Engineer: This site mixes charged side chains, nonpolar patches and exposed backbone, and an antibody has to cover it while paying for the water it strips from polar groups. The target is male specific serum polypeptide beta 2, from Tephritidae.

Target sequence: MKYFIVILAAVVLAQAADDDYKLKTPEEFNAMARECHREFPFSKELQNQEDNLDFSDDETVRKYEVCFYRKLGILDADNNFNGDRLVKQFEAVLDVEGIEQKVNNCVDKNEQGRPVDEYVSRIQRCIDKTDIAPNLLKVIGKL

Starting antibody Fv: VH: QVQLVQSGAEVKKPGASVKVSCKAFGYTFTSHLIHWVRQAPGQGLEWVGWIDPDSGDTNYAQKFQGRVTMTRDTSISTAYMELSRLRSDDTAVYYCARPLNRRPRLYIWGQGTMVTVSS VL: DIQMTQSPSSVSASVGDRVTIACRASESIEFWLNWYQQRPGKAPQLLIYAASILASGVPSRFSGSGSGTDFTLTINSLQPEDFATYYCQQDDSTRVTFGGGTKLEIK

Predicted structure:
Amino acid sequence: MKYFIVILAAVVLAQAADDDYKLKTPEEFNAMARECHREFPFSKELQNQEDNLDFSDDETVRKYEVCFYRKLGILDADNNFNGDRLVKQFEAVLDVEGIEQKVNNCVDKNEQGRPVDEYVSRIQRCIDKTDIAPNLLKVIGKL
Amino acid sequence: QVQLVQSGAEVKKPGASVKVSCKAFGYTFTSHLIHWVRQAPGQGLEWVGWIDPDSGDTNYAQKFQGRVTMTRDTSISTAYMELSRLRSDDTAVYYCARPLNRRPRLYIWGQGTMVTVSS
Amino acid sequence: DIQMTQSPSSVSASVGDRVTIACRASESIEFWLNWYQQRPGKAPQLLIYAASILASGVPSRFSGSGSGTDFTLTINSLQPEDFATYYCQQDDSTRVTFGGGTKLEIK
């Protein structure tokens, strides 16, 4: 129970601190995806790979993913990926069961220090193996 | 298939208590909150509260504070709602419901349990 | 607790009509508004969440809009199976509240 006692105090304080992250509306979520596709345009081949959730490793896709998660406020300026914010944002716009577990199984702290685009791509490819990905495409108008 | 199955209809006198059960099928019972919602005949939906089957923690609507008790038995994947000191205006269908995540978007509903309070 | 007010309390309409149902929150709930459909004798079913997103399997003739305190459910080209009562519900607070409902009767 030592962790529970400390966590109870931290949970109360963390709940107050978590009020700082502004969840994006469905409209804002879609607009940010469109902005990043405009900045990093997908070829017809990449659009087909996105529609089928079957990406090969591609620099444009990695740059798009970094752009998207920065705009959402999930990837910060120091290249830390905030899994807790991602869980909250996905729960806001998706009707997928068990989002917290699925996201937490995919997010890591980049302990090997890989370039940010490889780091974000690793997380996204893990998420792509769950039912989060097709529901995300539905919300952003790709499905 | 994920399913919530509730106990059968009850007829009670004013002043008595009623305990409604809600048995979960097709998922890990402790992984999701169970909400209780009631509906008096011809009336709207009214949230009663929730229980976290993992911890046993509860949260009750203010109207029911002091009269409602929510419990669970994890060994049989069953949640319970007990309402005491029944009045005629407690006559309602009582639903259990489950969200997909902690945010209370109630996707899975039990069939409802009619509780009739009459003298 | 956040109070939710629906209007109208009932509406009669014909198959093919457009119907609009309003919901108002007593304080801002941003976009944290859900809509449920309840057919007679059945449990409610989630229809729309986050003000505007259709739940899985919901026909595209349903749409939701609004933010802050004022929200709208719209049914385009009303079908016979849309005869039901509709409820709004906020999930901005840990303490859930529902609107009073709108009964839709098909002439």

Analyst: The structures here are computed, and each outcome is a prediction of how binding changes, with no measurement behind it. Residues are numbered sequentially along each chain, not by an antibody scheme. Each trial is compared with the baseline, the best design up to that point.

Engineer: What does heavy-chain Y107->R do?

Analyst: It is expected to enhance affinity greatly, and it enters the baseline. In CDR-H3, the tyrosine rests against target D95. Arginine keeps that contact and adds a salt bridge, so the gain probably comes from giving the carboxylate a positive partner.

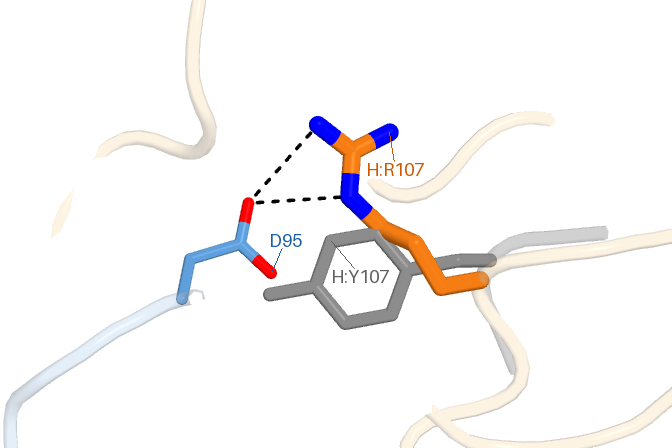
Heavy-chain Y107->R beside target D95, with the old side chain in gray, the new one in orange and the target in blue. Each close-up shows one of several predicted models, with close polar atoms joined by dashes; some don't hold up in repeat predictions, and the text doesn't count them.

Engineer: How about heavy-chain D54->T with heavy-chain R102->Q?

Analyst: The pair is expected to hurt and is not kept. Position 54, in CDR-H2, has no stable target contact with either side chain. R102, in CDR-H3, forms a salt bridge with target E91, while neutral glutamine makes no lasting contact. The lost charge pair is the likelier cause, though the substitutions are not tested separately.

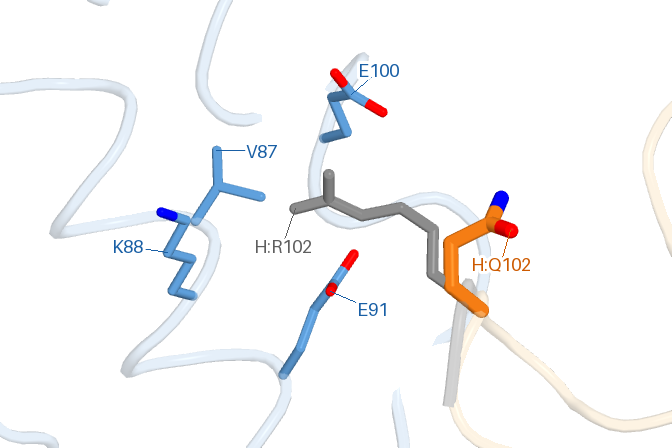
Heavy-chain R102->Q with target V87, K88, E91 and E100.

Engineer: And heavy-chain H32->Y?

Analyst: Predicted affinity stays about level, so histidine remains. This CDR-H1 residue hydrogen bonds to target E97, whereas tyrosine lies against it. One interaction seems to be worth roughly as much as the other.

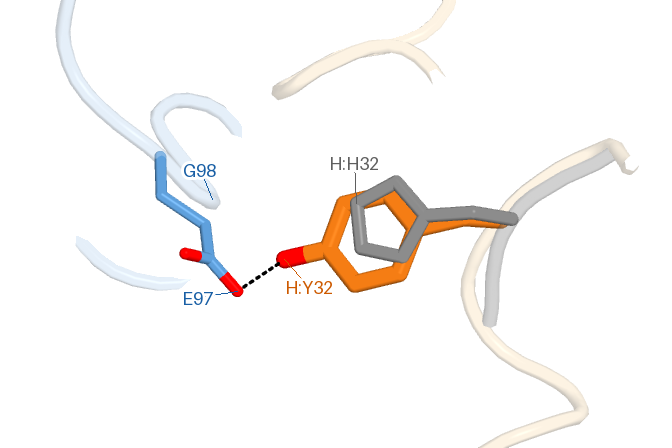
Heavy-chain H32->Y with target E97 and G98.

Engineer: What comes of light-chain F31->W together with light-chain I53->W?

Analyst: They are expected to reduce affinity, and the baseline stands. In CDR-L1, F31 covers target T25 and P26, and tryptophan extends that to L23 and K24. In CDR-L2, I53 sits against target P26, V93 and V139, and tryptophan loses V93. A broad ring may fit that nonpolar patch less well than a branched chain, but either substitution could be responsible.

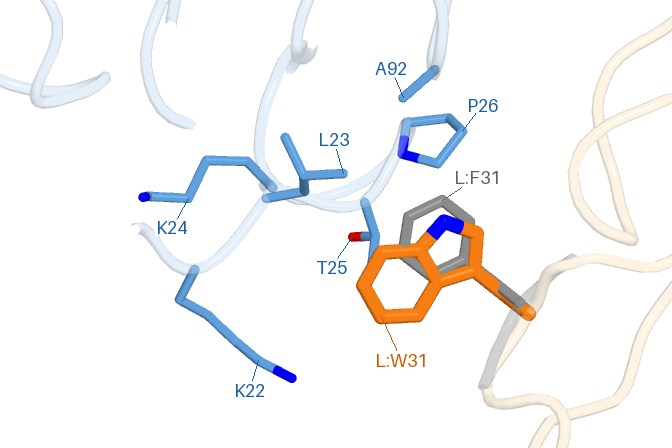
Light-chain F31->W with target K22, L23, K24, T25, P26 and A92.

Engineer: What about heavy-chain N101->L and light-chain S56->Y?

Analyst: This combination is expected to hurt badly and is set aside. In CDR-H3, N101 touches target E91 and I99 and hydrogen bonds to the backbone of V96, G98 and I99. S56, in CDR-L2, only grazes target D95 and K138. The variant cannot be placed reliably on the target, so its contacts are unknown. Leucine may be too bulky or too nonpolar beside that backbone, although the tyrosine could also contribute.

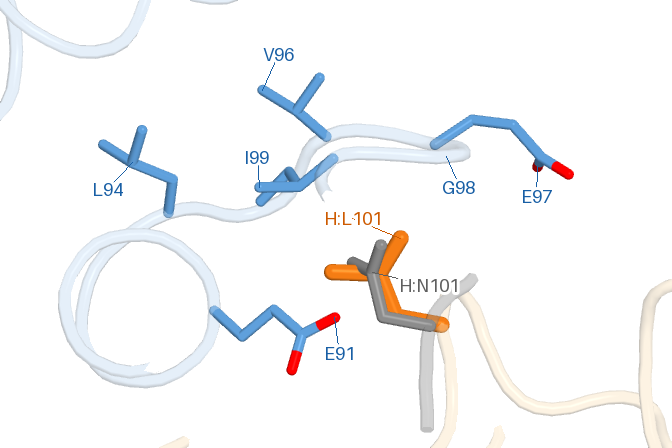
Heavy-chain N101->L, laid onto the baseline's pose, with target E91, L94, V96, E97, G98 and I99.

Engineer: How does light-chain Y49->D fare?

Analyst: It is expected to reduce affinity sharply, so tyrosine stays. Although it is a framework residue, Y49 lies across target V93, L94 and D95 and hydrogen bonds to the backbone of V93 and D95. The variant has no trustworthy modelled arrangement. Aspartate plausibly gives up the ring's coverage while putting a negative charge near target D95.

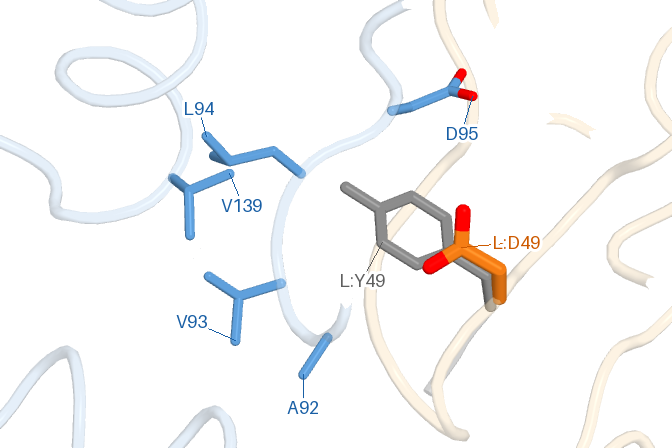
Light-chain Y49->D, superimposed on the baseline's pose, with target A92, V93, L94, D95 and V139.

Engineer: Take heavy-chain R105->N with light-chain E30->F.

Analyst: Together they are expected to hurt a great deal, and neither is carried forward. R105, in CDR-H3, hydrogen bonds to the backbone of target E91 and A92, while E30, in CDR-L1, just brushes target K22. Where the variant sits is uncertain. Asparagine may be too short to reach those backbone groups, but its effect cannot be separated from the phenylalanine's.

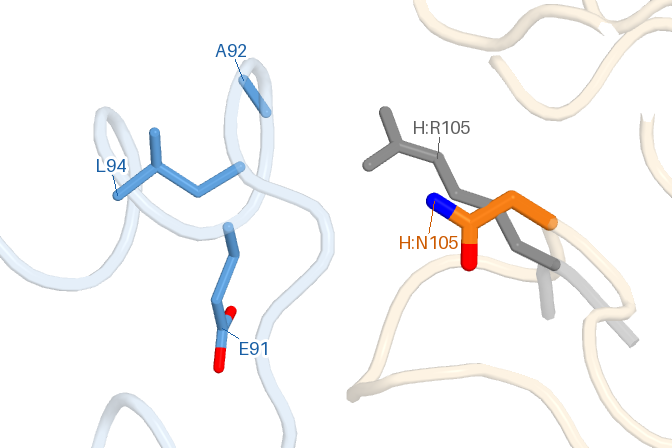
Heavy-chain R105->N with target E91, A92 and L94.

Engineer: What does heavy-chain N101->T do?

Analyst: It is expected to help, and it joins the baseline. Threonine keeps the contact with target E91 but lacks asparagine's hydrogen bonds to the backbone of V96, G98 and I99. Meanwhile, heavy-chain R105 gains a hydrogen bond to the backbone of target L94. A compact polar residue may let the loop settle more favorably, which leucine might not allow. The asparagine's hydrogen bonds appear to be dispensable.

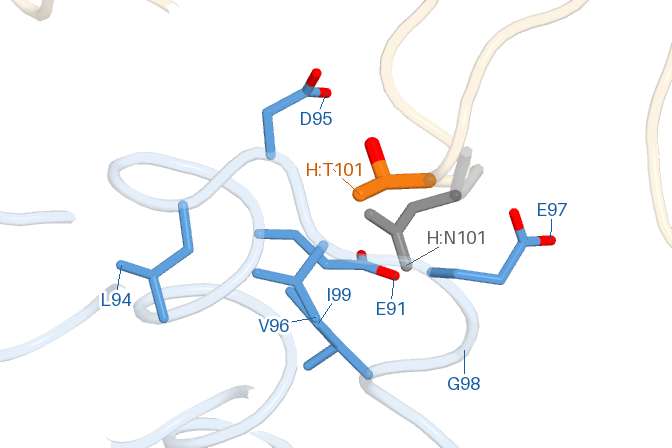
Heavy-chain N101->T with target E91 and the stretch from L94 to I99.

Engineer: And light-chain I53->G?

Analyst: That is expected to reduce affinity severely, so isoleucine is retained. Its contacts with target P26, V93 and V139 all vanish with glycine. This suggests that the patch needs a nonpolar side chain to cover it, and glycine may also loosen the loop.

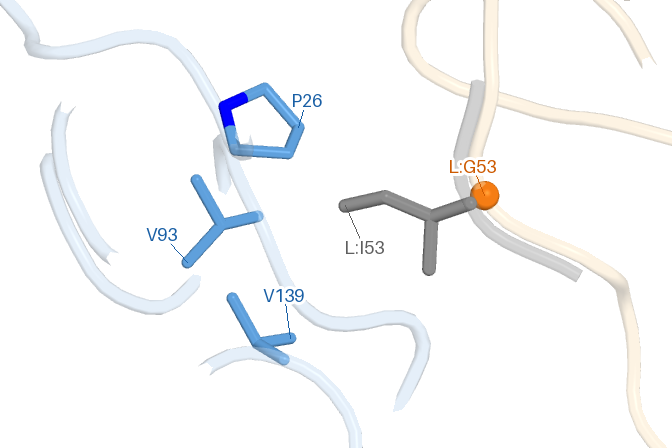
Light-chain I53->G with target P26, V93 and V139.

Engineer: What does light-chain Y49->D do now that the baseline carries heavy-chain T101?

Analyst: Again it is expected to hurt greatly, and the baseline holds. Tyrosine makes the same contacts along target V93 to D95, and the aspartate variant again has no dependable placement. The change in CDR-H3 does not seem to ease the reliance on this tyrosine.

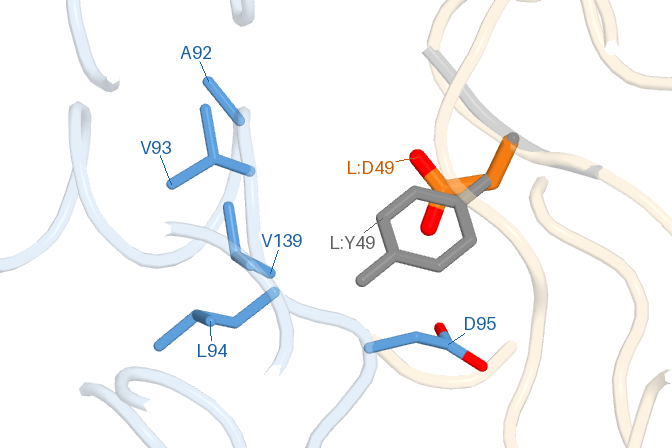
Light-chain Y49->D, overlaid on the baseline's pose, with target A92, V93, L94, D95 and V139.

Engineer: How about light-chain W32->L with light-chain D92->Y?

Analyst: The pair is expected to enhance affinity, and both enter the baseline. W32, in CDR-L1, rests on target L23 and A92, whereas leucine only skims L23. Light-chain position 92, in CDR-L3, has no persistent contact before or after, so the local contacts do not explain the gain.

The new interactions are on the heavy chain: L100 makes a backbone-to-backbone hydrogen bond with target G98, R102 meets target E100, and R105 forms a salt bridge with target D95. CDR-H3 may be seating better, but neither substitution can take the credit alone.

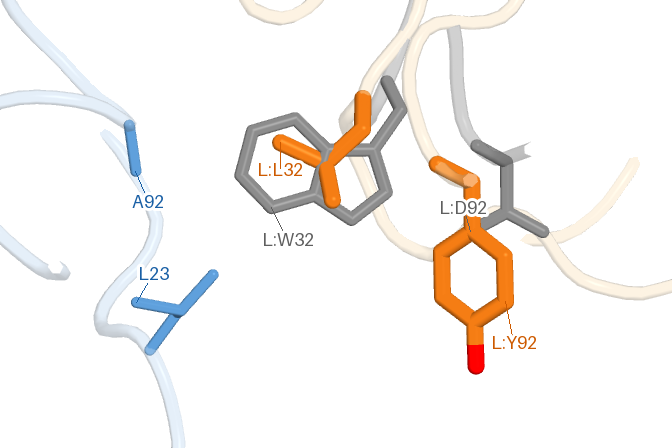
Light-chain W32->L and D92->Y with target L23 and A92.

Engineer: What follows from heavy-chain R105->K with light-chain Y49->S?

Analyst: They are expected to reduce affinity and are dropped. Lysine keeps arginine's hydrogen bonds to the backbone of target E91, A92 and L94 but loses the salt bridge with D95. Serine holds none of the tyrosine's contacts.

Elsewhere, heavy-chain R103 and light-chain L32 pick up target A92, and light-chain F31 picks up target V93. Heavy-chain R102 loses target E100, and light-chain I53 loses target V93. The new contacts apparently fail to cover the losses, though each substitution's share is unknown.

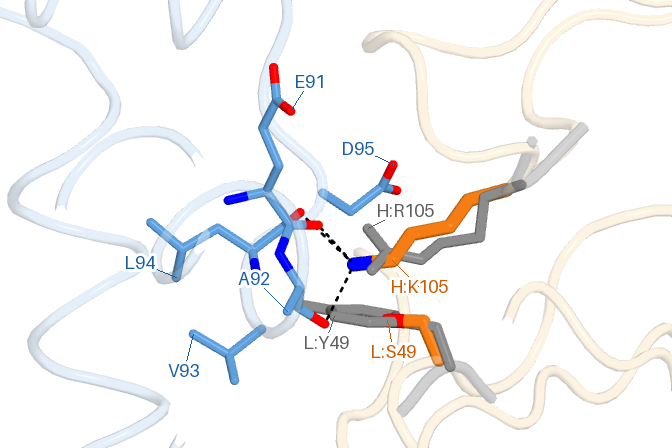
Heavy-chain R105->K and light-chain Y49->S with target E91, A92, V93, L94 and D95.

Engineer: What about heavy-chain H32->Y on this baseline?

Analyst: It is expected to make little difference, so histidine stays. Tyrosine now preserves the hydrogen bond to target E97, leans on that residue and bonds to the backbone of G98. The added contacts bring no clear predicted gain, perhaps because they replace similar interactions with water.

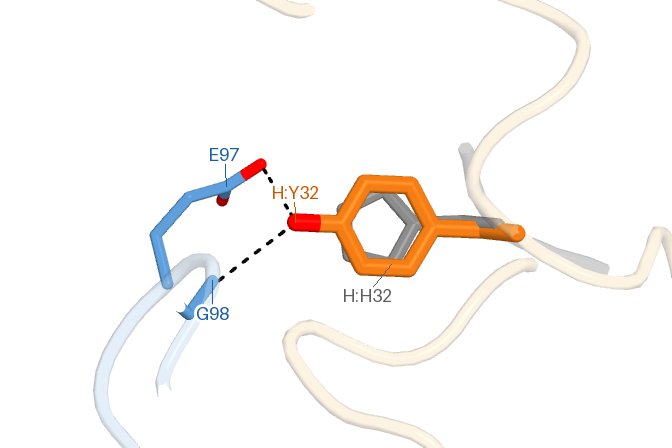
Heavy-chain H32->Y beside target E97 and G98.

Engineer: And heavy-chain L100->R?

Analyst: It is expected neither to help nor to hurt appreciably, and leucine remains. In CDR-H3, leucine lies along target D95, V96 and E97, with its backbone bonded to that of G98. Arginine still touches D95 and E97 and adds a salt bridge with D95, but it loses V96 and G98, and heavy-chain R102 loses target E100. Since heavy-chain R105 and R107 already pair with D95, further charge may only offset those losses.

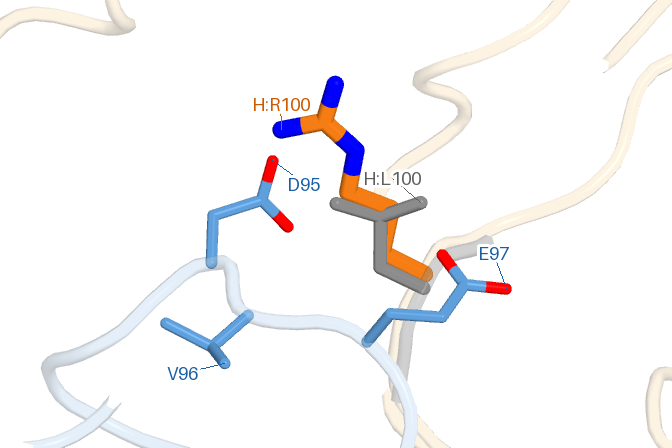
Heavy-chain L100->R with target D95, V96 and E97.

Engineer: Which design comes out best overall?

Analyst: The one with heavy-chain Y107->R and N101->T and light-chain W32->L and D92->Y. Together these are expected to enhance affinity greatly over the start, and the interface is predicted with confidence.

Its sequence: VH: QVQLVQSGAEVKKPGASVKVSCKAFGYTFTSHLIHWVRQAPGQGLEWVGWIDPDSGDTNYAQKFQGRVTMTRDTSISTAYMELSRLRSDDTAVYYCARPLTRRPRLRIWGQGTMVTVSS VL: DIQMTQSPSSVSASVGDRVTIACRASESIEFLLNWYQQRPGKAPQLLIYAASILASGVPSRFSGSGSGTDFTLTINSLQPEDFATYYCQQDYSTRVTFGGGTKLEIK

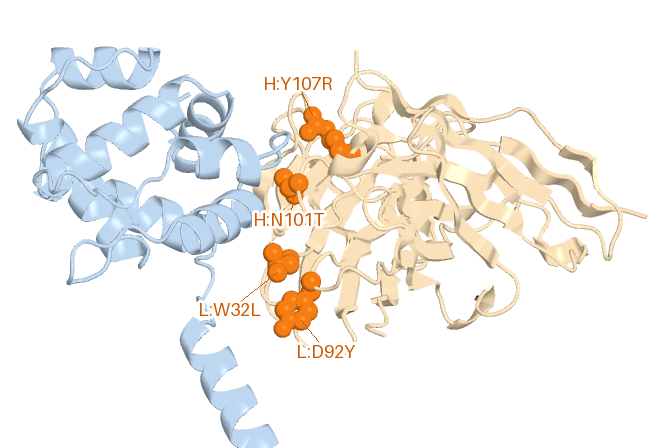
The whole final complex, with the target in pale blue, the binder in pale orange and the side chains that differ from the start as orange spheres.

Engineer: So what does this target want from a binder?

Analyst: The predictions favor heavy-chain arginines facing its acidic residues: R98 at target E97, R102 at E91 and E100, and R105 and R107 at D95, with R105 also reaching the backbone. They prefer compact, polar threonine at heavy-chain 101, and are indifferent to tyrosine at heavy-chain 32 or arginine at heavy-chain 100.

On the light chain, they favor Y49 along target V93 to D95 and branched, nonpolar I53 on target P26, V93 and V139, with F31 covering target L23 to P26. Light-chain L32 and Y92 are supported only as a pair.

They argue most directly against aspartate at light-chain 49 and glycine at light-chain 53. Paired substitutions also suggest caution with tryptophans at light-chain 31 and 53, leucine at heavy-chain 101, and replacing heavy-chain R102 or R105.